Engineer: The target is the response regulatory domain of Arabidopsis thaliana two-component response regulator ARR7.

Target sequence: HVLAVDDSIVDRKVIERLLRISSCKVTTVESGTRALQYLGLDGGKGASNLKDLKVNLIVTDYSMPGLSGYDLLKKIKESSAFREVPVVIMSSENILPRIQECLKEGAEEFLLKPVKLADVKRIKQLIM

Starting minibinder: SEIKKEGARILAEILKSYIKANPELSEKEIRRLYTAFQLFALENLAGEDPNVILSFMETFDEQ

Modelled complex:
Amino acid sequence: HVLAVDDSIVDRKVIERLLRISSCKVTTVESGTRALQYLGLDGGKGASNLKDLKVNLIVTDYSMPGLSGYDLLKKIKESSAFREVPVVIMSSENILPRIQECLKEGAEEFLLKPVKLADVKRIKQLIM
Amino acid sequence: SEIKKEGARILAEILKSYIKANPELSEKEIRRLYTAFQLFALENLAGEDPNVILSFMETFDEQ
């Protein structure tokens, strides 16, 4: 089960469809704030319903209004419930300091948009 | 079907021809155009066998 986070309608639909044709169950949300709400990380409550969610991979856009993909990554890795879940960052910009900071904070991989089917197949291997 | 694969080649050729005809397009604009073509294909293939869709998108990406 993959959680995909992207504020762009077009990008969100593409990643959703590529994941689905690659035999992944996918849930999409339109913001980092919505992602935290979905994971139960939005109000100081610990993760609830972890085994019911069964999120095994989180893929998030970097550049989102409000809570960025980097901010989301940090929140996920601070959580005892989700810090072992691989997080992949997507970006339309190949900015080395951003890449380095994401990887330092525990991101499993950084993908440059456009995300292609080969990228999806590669990150699918992170699902355990 | 072979018609779907030929469609992927034609779609990719349309994209490449448009980029060639518009050399002023930025990398960001080309990325967005690519993504829009991906969505167009995926929406038009909705309901097909996933293996057919996979083959289409692989063929499109390879062009």
């Amino acid at each position: 089960h993959v959680l995909a986070v992207d504020d762009s309608i077009v990008d969100r639909k593409v990643i959703e469809r590529l994941l689905r044709i690659s035999s992944c169950k996918v849930t999409t949300v339109e913001s980092g704030t919505r992602a935290l709400q979905y994971l139960g990380l939005d109000g100081g409550k610990g993760a609830s319903n972890l085994k019911d969610l069964k999120v095994n991979l989180i893929v998030t856009d970097y550049s989102m209004p409000g809570l960025s993909g980097y901010d989301l990554l940090k929140k996920i890795k601070e959580s005892s419930a989700f810090r072992e879940v691989p997080v992949v960052i997507m970006s339309s910009e190949n900015i080395l300091p951003r890449i380095q900071e994401c990887l330092k904070e525990g991101a499993e991989e950084f993908l440059l948009k456009p995300v292609k089917l080969a990228d999806v197949k590669r990150i699918k291997q992170l699902i355990m | 079907s072979e018609i779907k694969k030929e469609g992927a080649r034609i779609l990719a050729e349309i994209l490449k021809s448009y980029i060639k005809a518009n050399p002023e397009l930025s990398e960001k604009e080309i990325r967005r155009l690519y993504t829009a073509f991906q969505l167009f294909a995926l929406e038009n293939l909705a309901g097909e066998d996933p293996n057919v869709i996979l083959s289409f998108m692989e063929t499109f990406d390879e062009q």

Analyst: Every structure and every effect on binding here is a computer prediction, not a measurement.

Engineer: The first round puts Q38→Y in the binder's helix 2. What happens?

Analyst: Predicted affinity decreases sharply. Q38 rests against target V14 and hydrogen-bonds to the backbone of V115. The tyrosine variant has no reliable pose, perhaps because a bulky ring cannot reproduce the amide's bond. The starting design remains the parent.

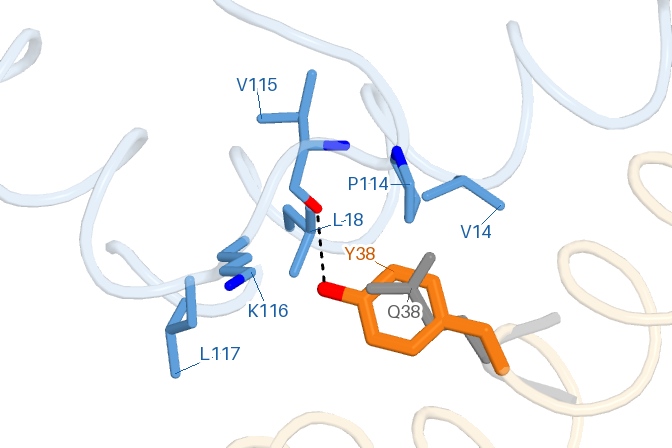
Q38→Y near target V14, P114 and V115, with the old side chain gray, the new one orange and target residues blue. Throughout, dashed lines are the polar contacts of just the one model drawn; the discussion ignores those that don't recur across predictions.

Engineer: What about T59→L in helix 3?

Analyst: It brings a large decrease in predicted affinity. The variant cannot be placed with confidence, yet T59 has no stable target contact to lose, so the contacts don't explain this.

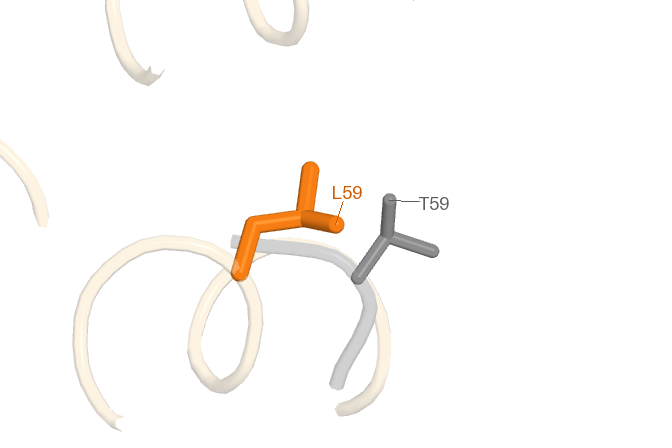
T59→L, with the variant laid onto the parent's pose.

Engineer: And Q38→Y with L54→E and D61→E in helix 3?

Analyst: Predicted affinity falls steeply, and the pose is uncertain. In the parent, L54 meets the target's hydrophobic I21 and L117, while D61 lies against target K116 and bonds to the L117 backbone. Q38→Y is damaging alone, so the cost of the glutamates is unknown.

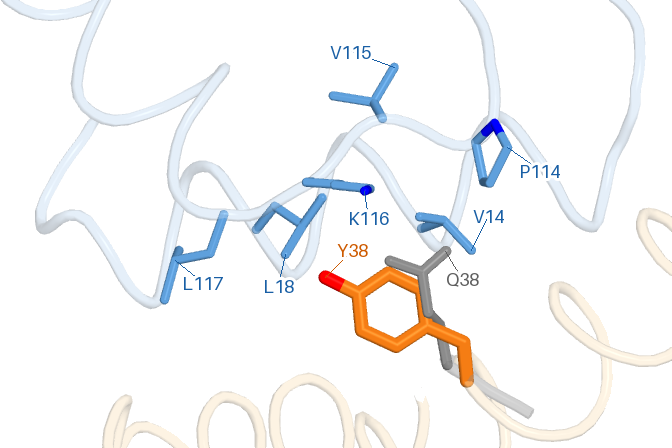
Q38→Y beside target V14, L18 and V115.

Engineer: How does Y34→I in helix 2 fare?

Analyst: Predicted affinity decreases. Y34 lies against target P114 and K116, and a flat ring may cover them better than branched isoleucine. There is no dependable new pose to confirm that.

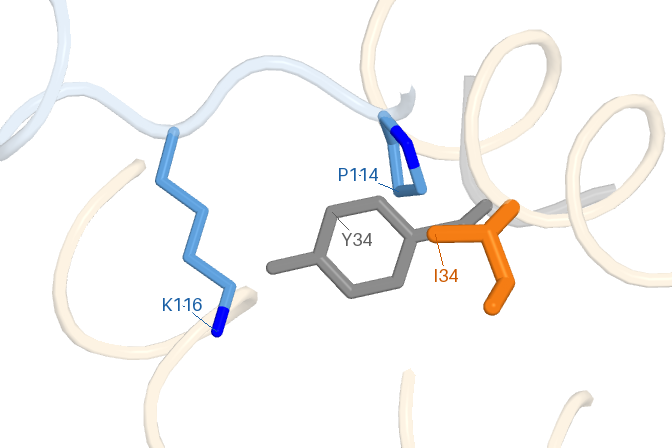
Y34→I beside target P114 and K116.

Engineer: Suppose R31→K and L42→V in helix 2 come with D61→T?

Analyst: Predicted affinity drops a long way, leaving no clear pose. The parent's R31 forms a salt bridge with target D11 and touches S92, K113 and P114. Its L42 sits against target V14, R17 and L18. Shorter side chains may fall short of these partners, and threonine may lose D61's backbone bond, but the effects can't be separated.

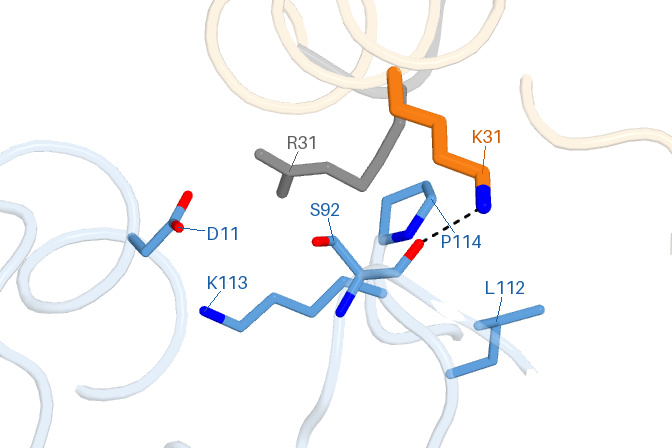
R31→K among target D11, S92, K113 and P114.

Engineer: What do R31→G and, in helix 3, E58→Q do?

Analyst: Predicted affinity increases, and this becomes the parent. The salt bridges to target D11 and K121 both disappear. G31 only grazes target P114, and Q58 only grazes target L117 and K121. Removing arginine's charge from beside target K113 may relieve repulsion, though neither mutation is isolated.

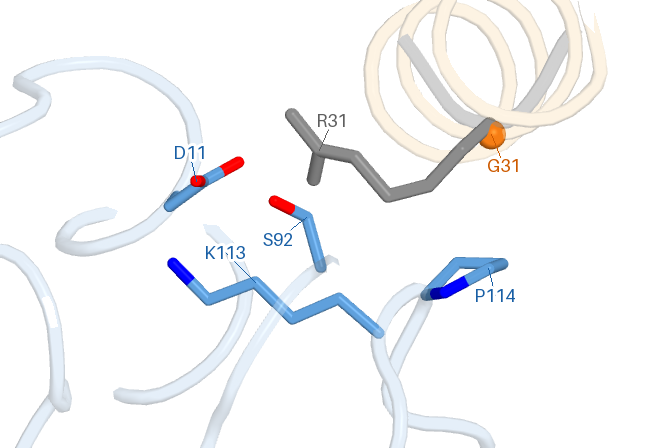
R31→G near target D11, S92, K113 and P114.

Engineer: Next is E48→L, in the loop between helices 2 and 3.

Analyst: Predicted affinity decreases greatly, and the binder's placement becomes unreliable. E48 has no firm contact with the target, so the cause is unclear.

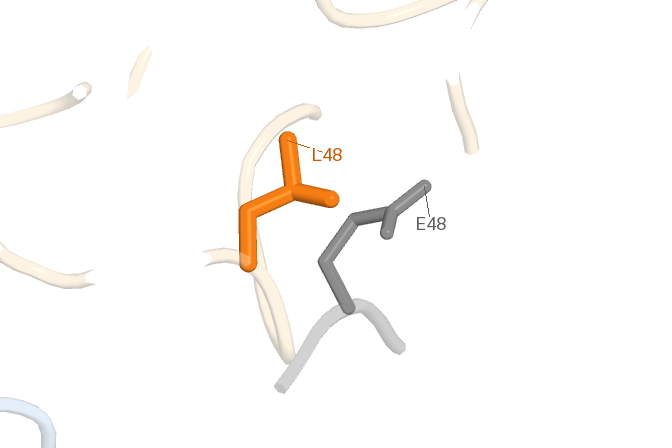
E48→L in the binder's loop.

Engineer: And M57→E in helix 3?

Analyst: That increases predicted affinity and is carried forward. Methionine only brushes target I21 and L117, whereas glutamate lies against K116 and hydrogen-bonds to the L117 backbone, plausibly anchoring the helix. Binder D61 gains a salt bridge with target K116, and binder P50 replaces I53 and L54 against target I21. Binder E43 loses its salt bridge with target R17.

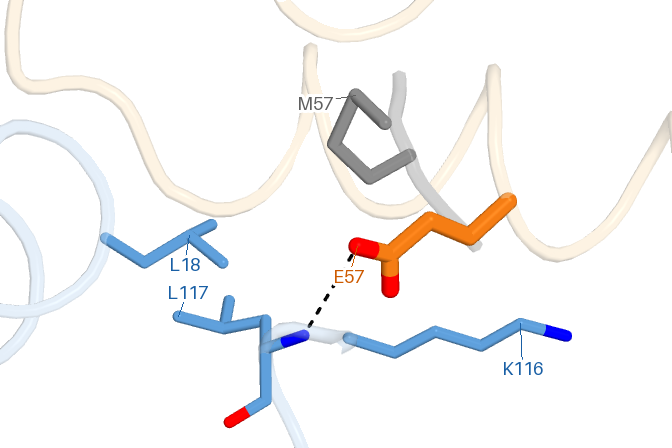
M57→E near target L18, K116 and L117, with the old binder laid onto the new pose.

Engineer: This round combines G31→R, E48→L and, in helix 3, P50→E. What is the result?

Analyst: Predicted affinity rises, so all three enter the parent. E50 keeps proline's contact with target I21 and adds L117 and a salt bridge to K121, which may drive the gain. R31 returns to target S92, K113 and P114, and binder I53 reaches target L117. L48, like the glutamate it replaces, just skims target R20 and I21. It was costly alone in an earlier parent, so context seems to matter.

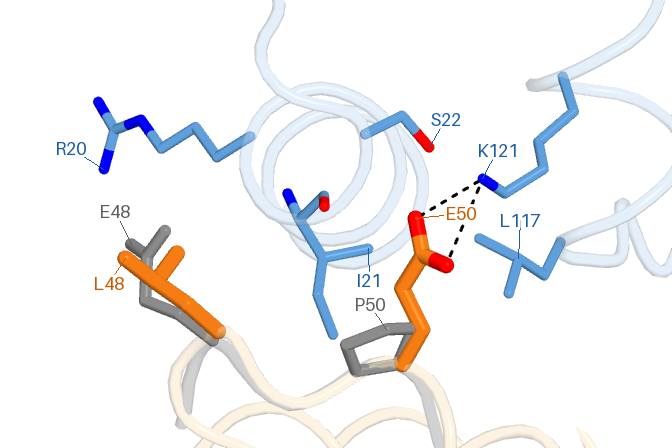
P50→E and E48→L near target R20, I21, L117 and K121.

Engineer: What about L39→N in helix 2, with L48→I and I53→F?

Analyst: There is a steep decrease in predicted affinity. N39 meets the same target residues as leucine, V10, K13 and V14, but a polar amide probably suits the valines poorly. I48 remains peripheral, and F53 touches target L18 as well as L117. Any of the three could contribute.

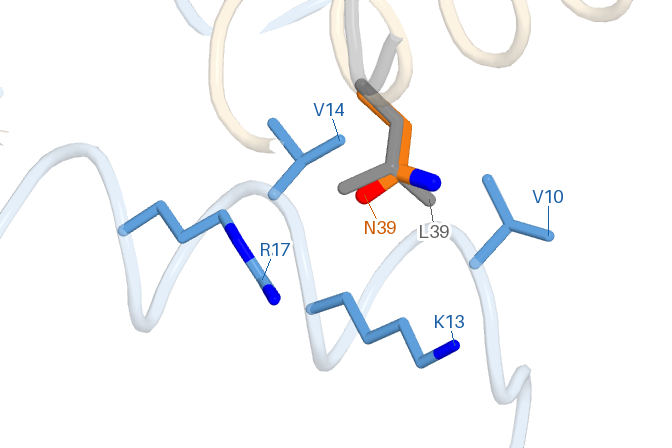
L39→N beside target V10, K13, V14 and R17.

Engineer: And T35→S and L39→V in helix 2, plus A46→G in the loop?

Analyst: Predicted affinity decreases sharply. S35 trades threonine's contact with target V10 for a hydrogen bond to D11, and V39 keeps leucine's partners with less bulk. G46 loses a faint touch on target I21, which binder E50 also leaves. Thinner hydrophobic cover and a looser loop are possible causes.

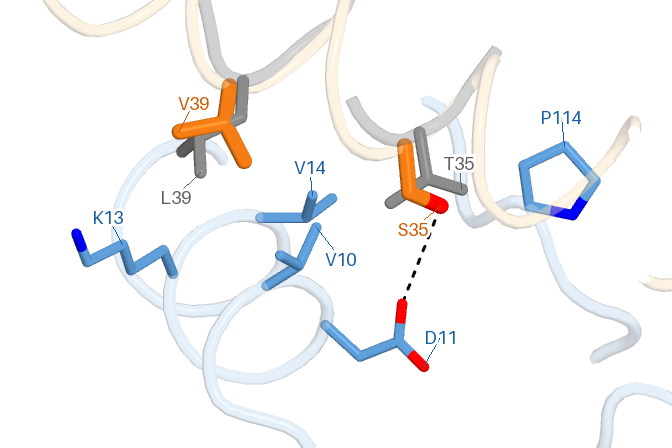
L39→V and T35→S near target V10, D11, K13 and V14.

Engineer: How do R31→E and L42→R compare with the parent?

Analyst: Predicted affinity is far lower, with no trustworthy pose. Arginine at 42 would put a positive charge by target V14 and L18 and next to R17, a likely mismatch. The change at 31 may also disturb contact with target S92, K113 and P114.

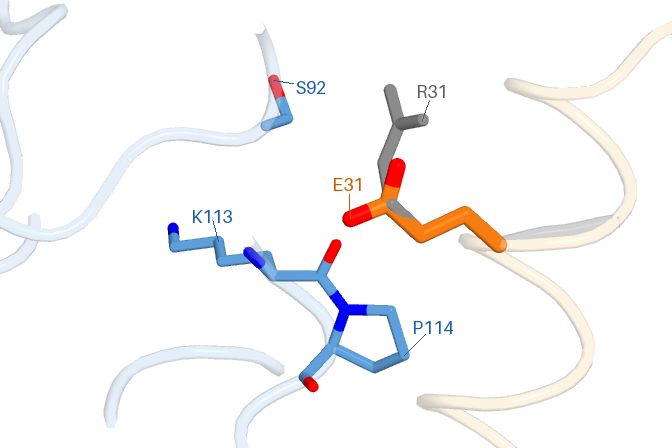
R31→E near target S92, K113 and P114, with the variant laid onto the parent's pose.

Engineer: What if acids become amides, with D49→N in the loop, E50→Q and E57→Q?

Analyst: Predicted affinity goes down. Q50 swaps the salt bridge with target K121 for a hydrogen bond and adds one to the I21 backbone. Q57 keeps glutamate's contacts, and N49 stays marginal. Binder Q38 and I53 lose their contacts with target V14 and L117, respectively. Negative charge seems useful near the target's lysines.

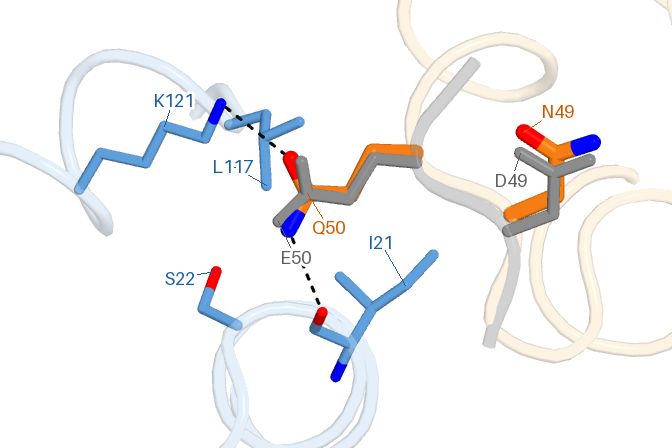
E50→Q and D49→N near target I21, S22, L117 and K121.

Engineer: And R31→T alone?

Analyst: Predicted affinity is essentially unchanged, and the parent stays. Threonine keeps target K113 and P114 but misses S92. Binder L48 takes over from E50 against target I21, and binder I53 leaves target L117. Arginine appears dispensable here.

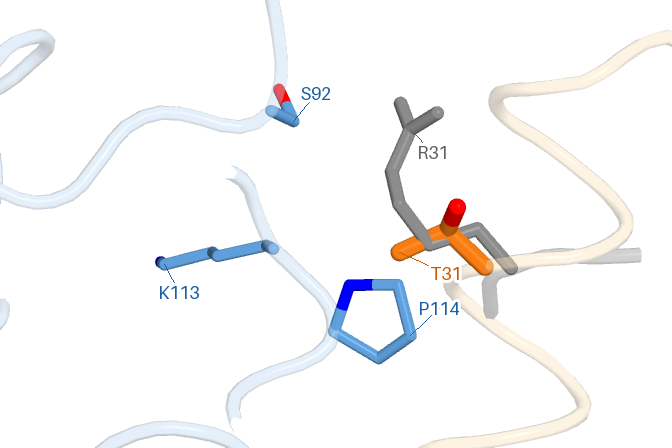
R31→T beside target S92, K113 and P114.

Engineer: What comes of L42→V with D49→A?

Analyst: A large decrease in predicted affinity. V42 keeps target R17 and picks up I21 but loses V14 and L18, suggesting that leucine's reach matters. A49 gives up a glancing contact with target I21, while binder E57 gains contact with target L117. The two mutations can't be judged separately.

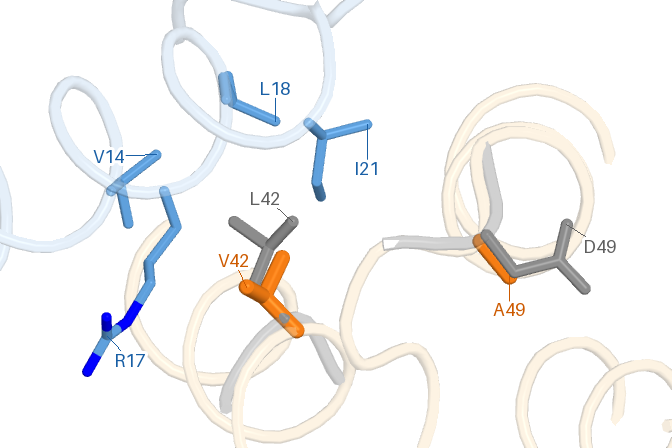
L42→V and D49→A near target V14, R17, L18 and I21.

Engineer: And Y34→F with L42→I?

Analyst: Predicted affinity decreases. F34 keeps target P114 and adds K116, while I42 holds target R17 and L18 but loses V14. Binder Q38 also leaves V14, and binder I53 shifts from target L117 to L18. Uncovering V14 is a plausible cause, though the missing tyrosine hydroxyl could matter too.

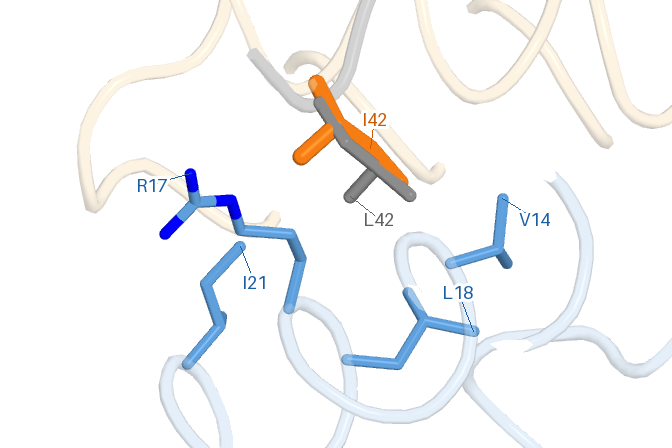
L42→I beside target V14, R17, L18 and I21.

Engineer: Which design is best overall?

Analyst: The parent from round nine, which differs from the start by E48→L, P50→E, M57→E and E58→Q. Its predicted affinity is far higher than the starting design's, and its interface is modelled with confidence.

Final sequence: SEIKKEGARILAEILKSYIKANPELSEKEIRRLYTAFQLFALENLAGLDENVILSFEQTFDEQ

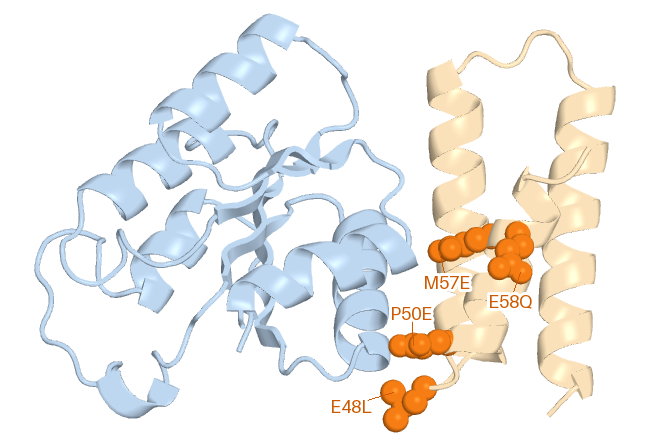
The final complex, with the target pale blue, the binder pale orange and side chains that differ from the start as orange spheres.

Engineer: So what does this target want from a binder?

Analyst: On helix 2, the predictions favor leucines at 39 and 42 and threonine at 35, covering target V10, V14 and L18. They also favor tyrosine at 34 against target P114 and glutamine at 38 bonding to the target's V115 backbone. Position 31 accepts arginine or threonine.

On helix 3, they favor acids facing the target's lysines: E50 by K121, and E57 and D61 by K116, with E57 also bonding to the target's L117 backbone. Binder I53 and L54 give that leucine hydrophobic cover.

They disfavor tyrosine at 38, isoleucine at 34 and, for unclear reasons, leucine at 59. Shorter, beta-branched or polar replacements at 39 and 42 also look best avoided, as does neutralizing E50 and E57, though that evidence comes only from combined mutations.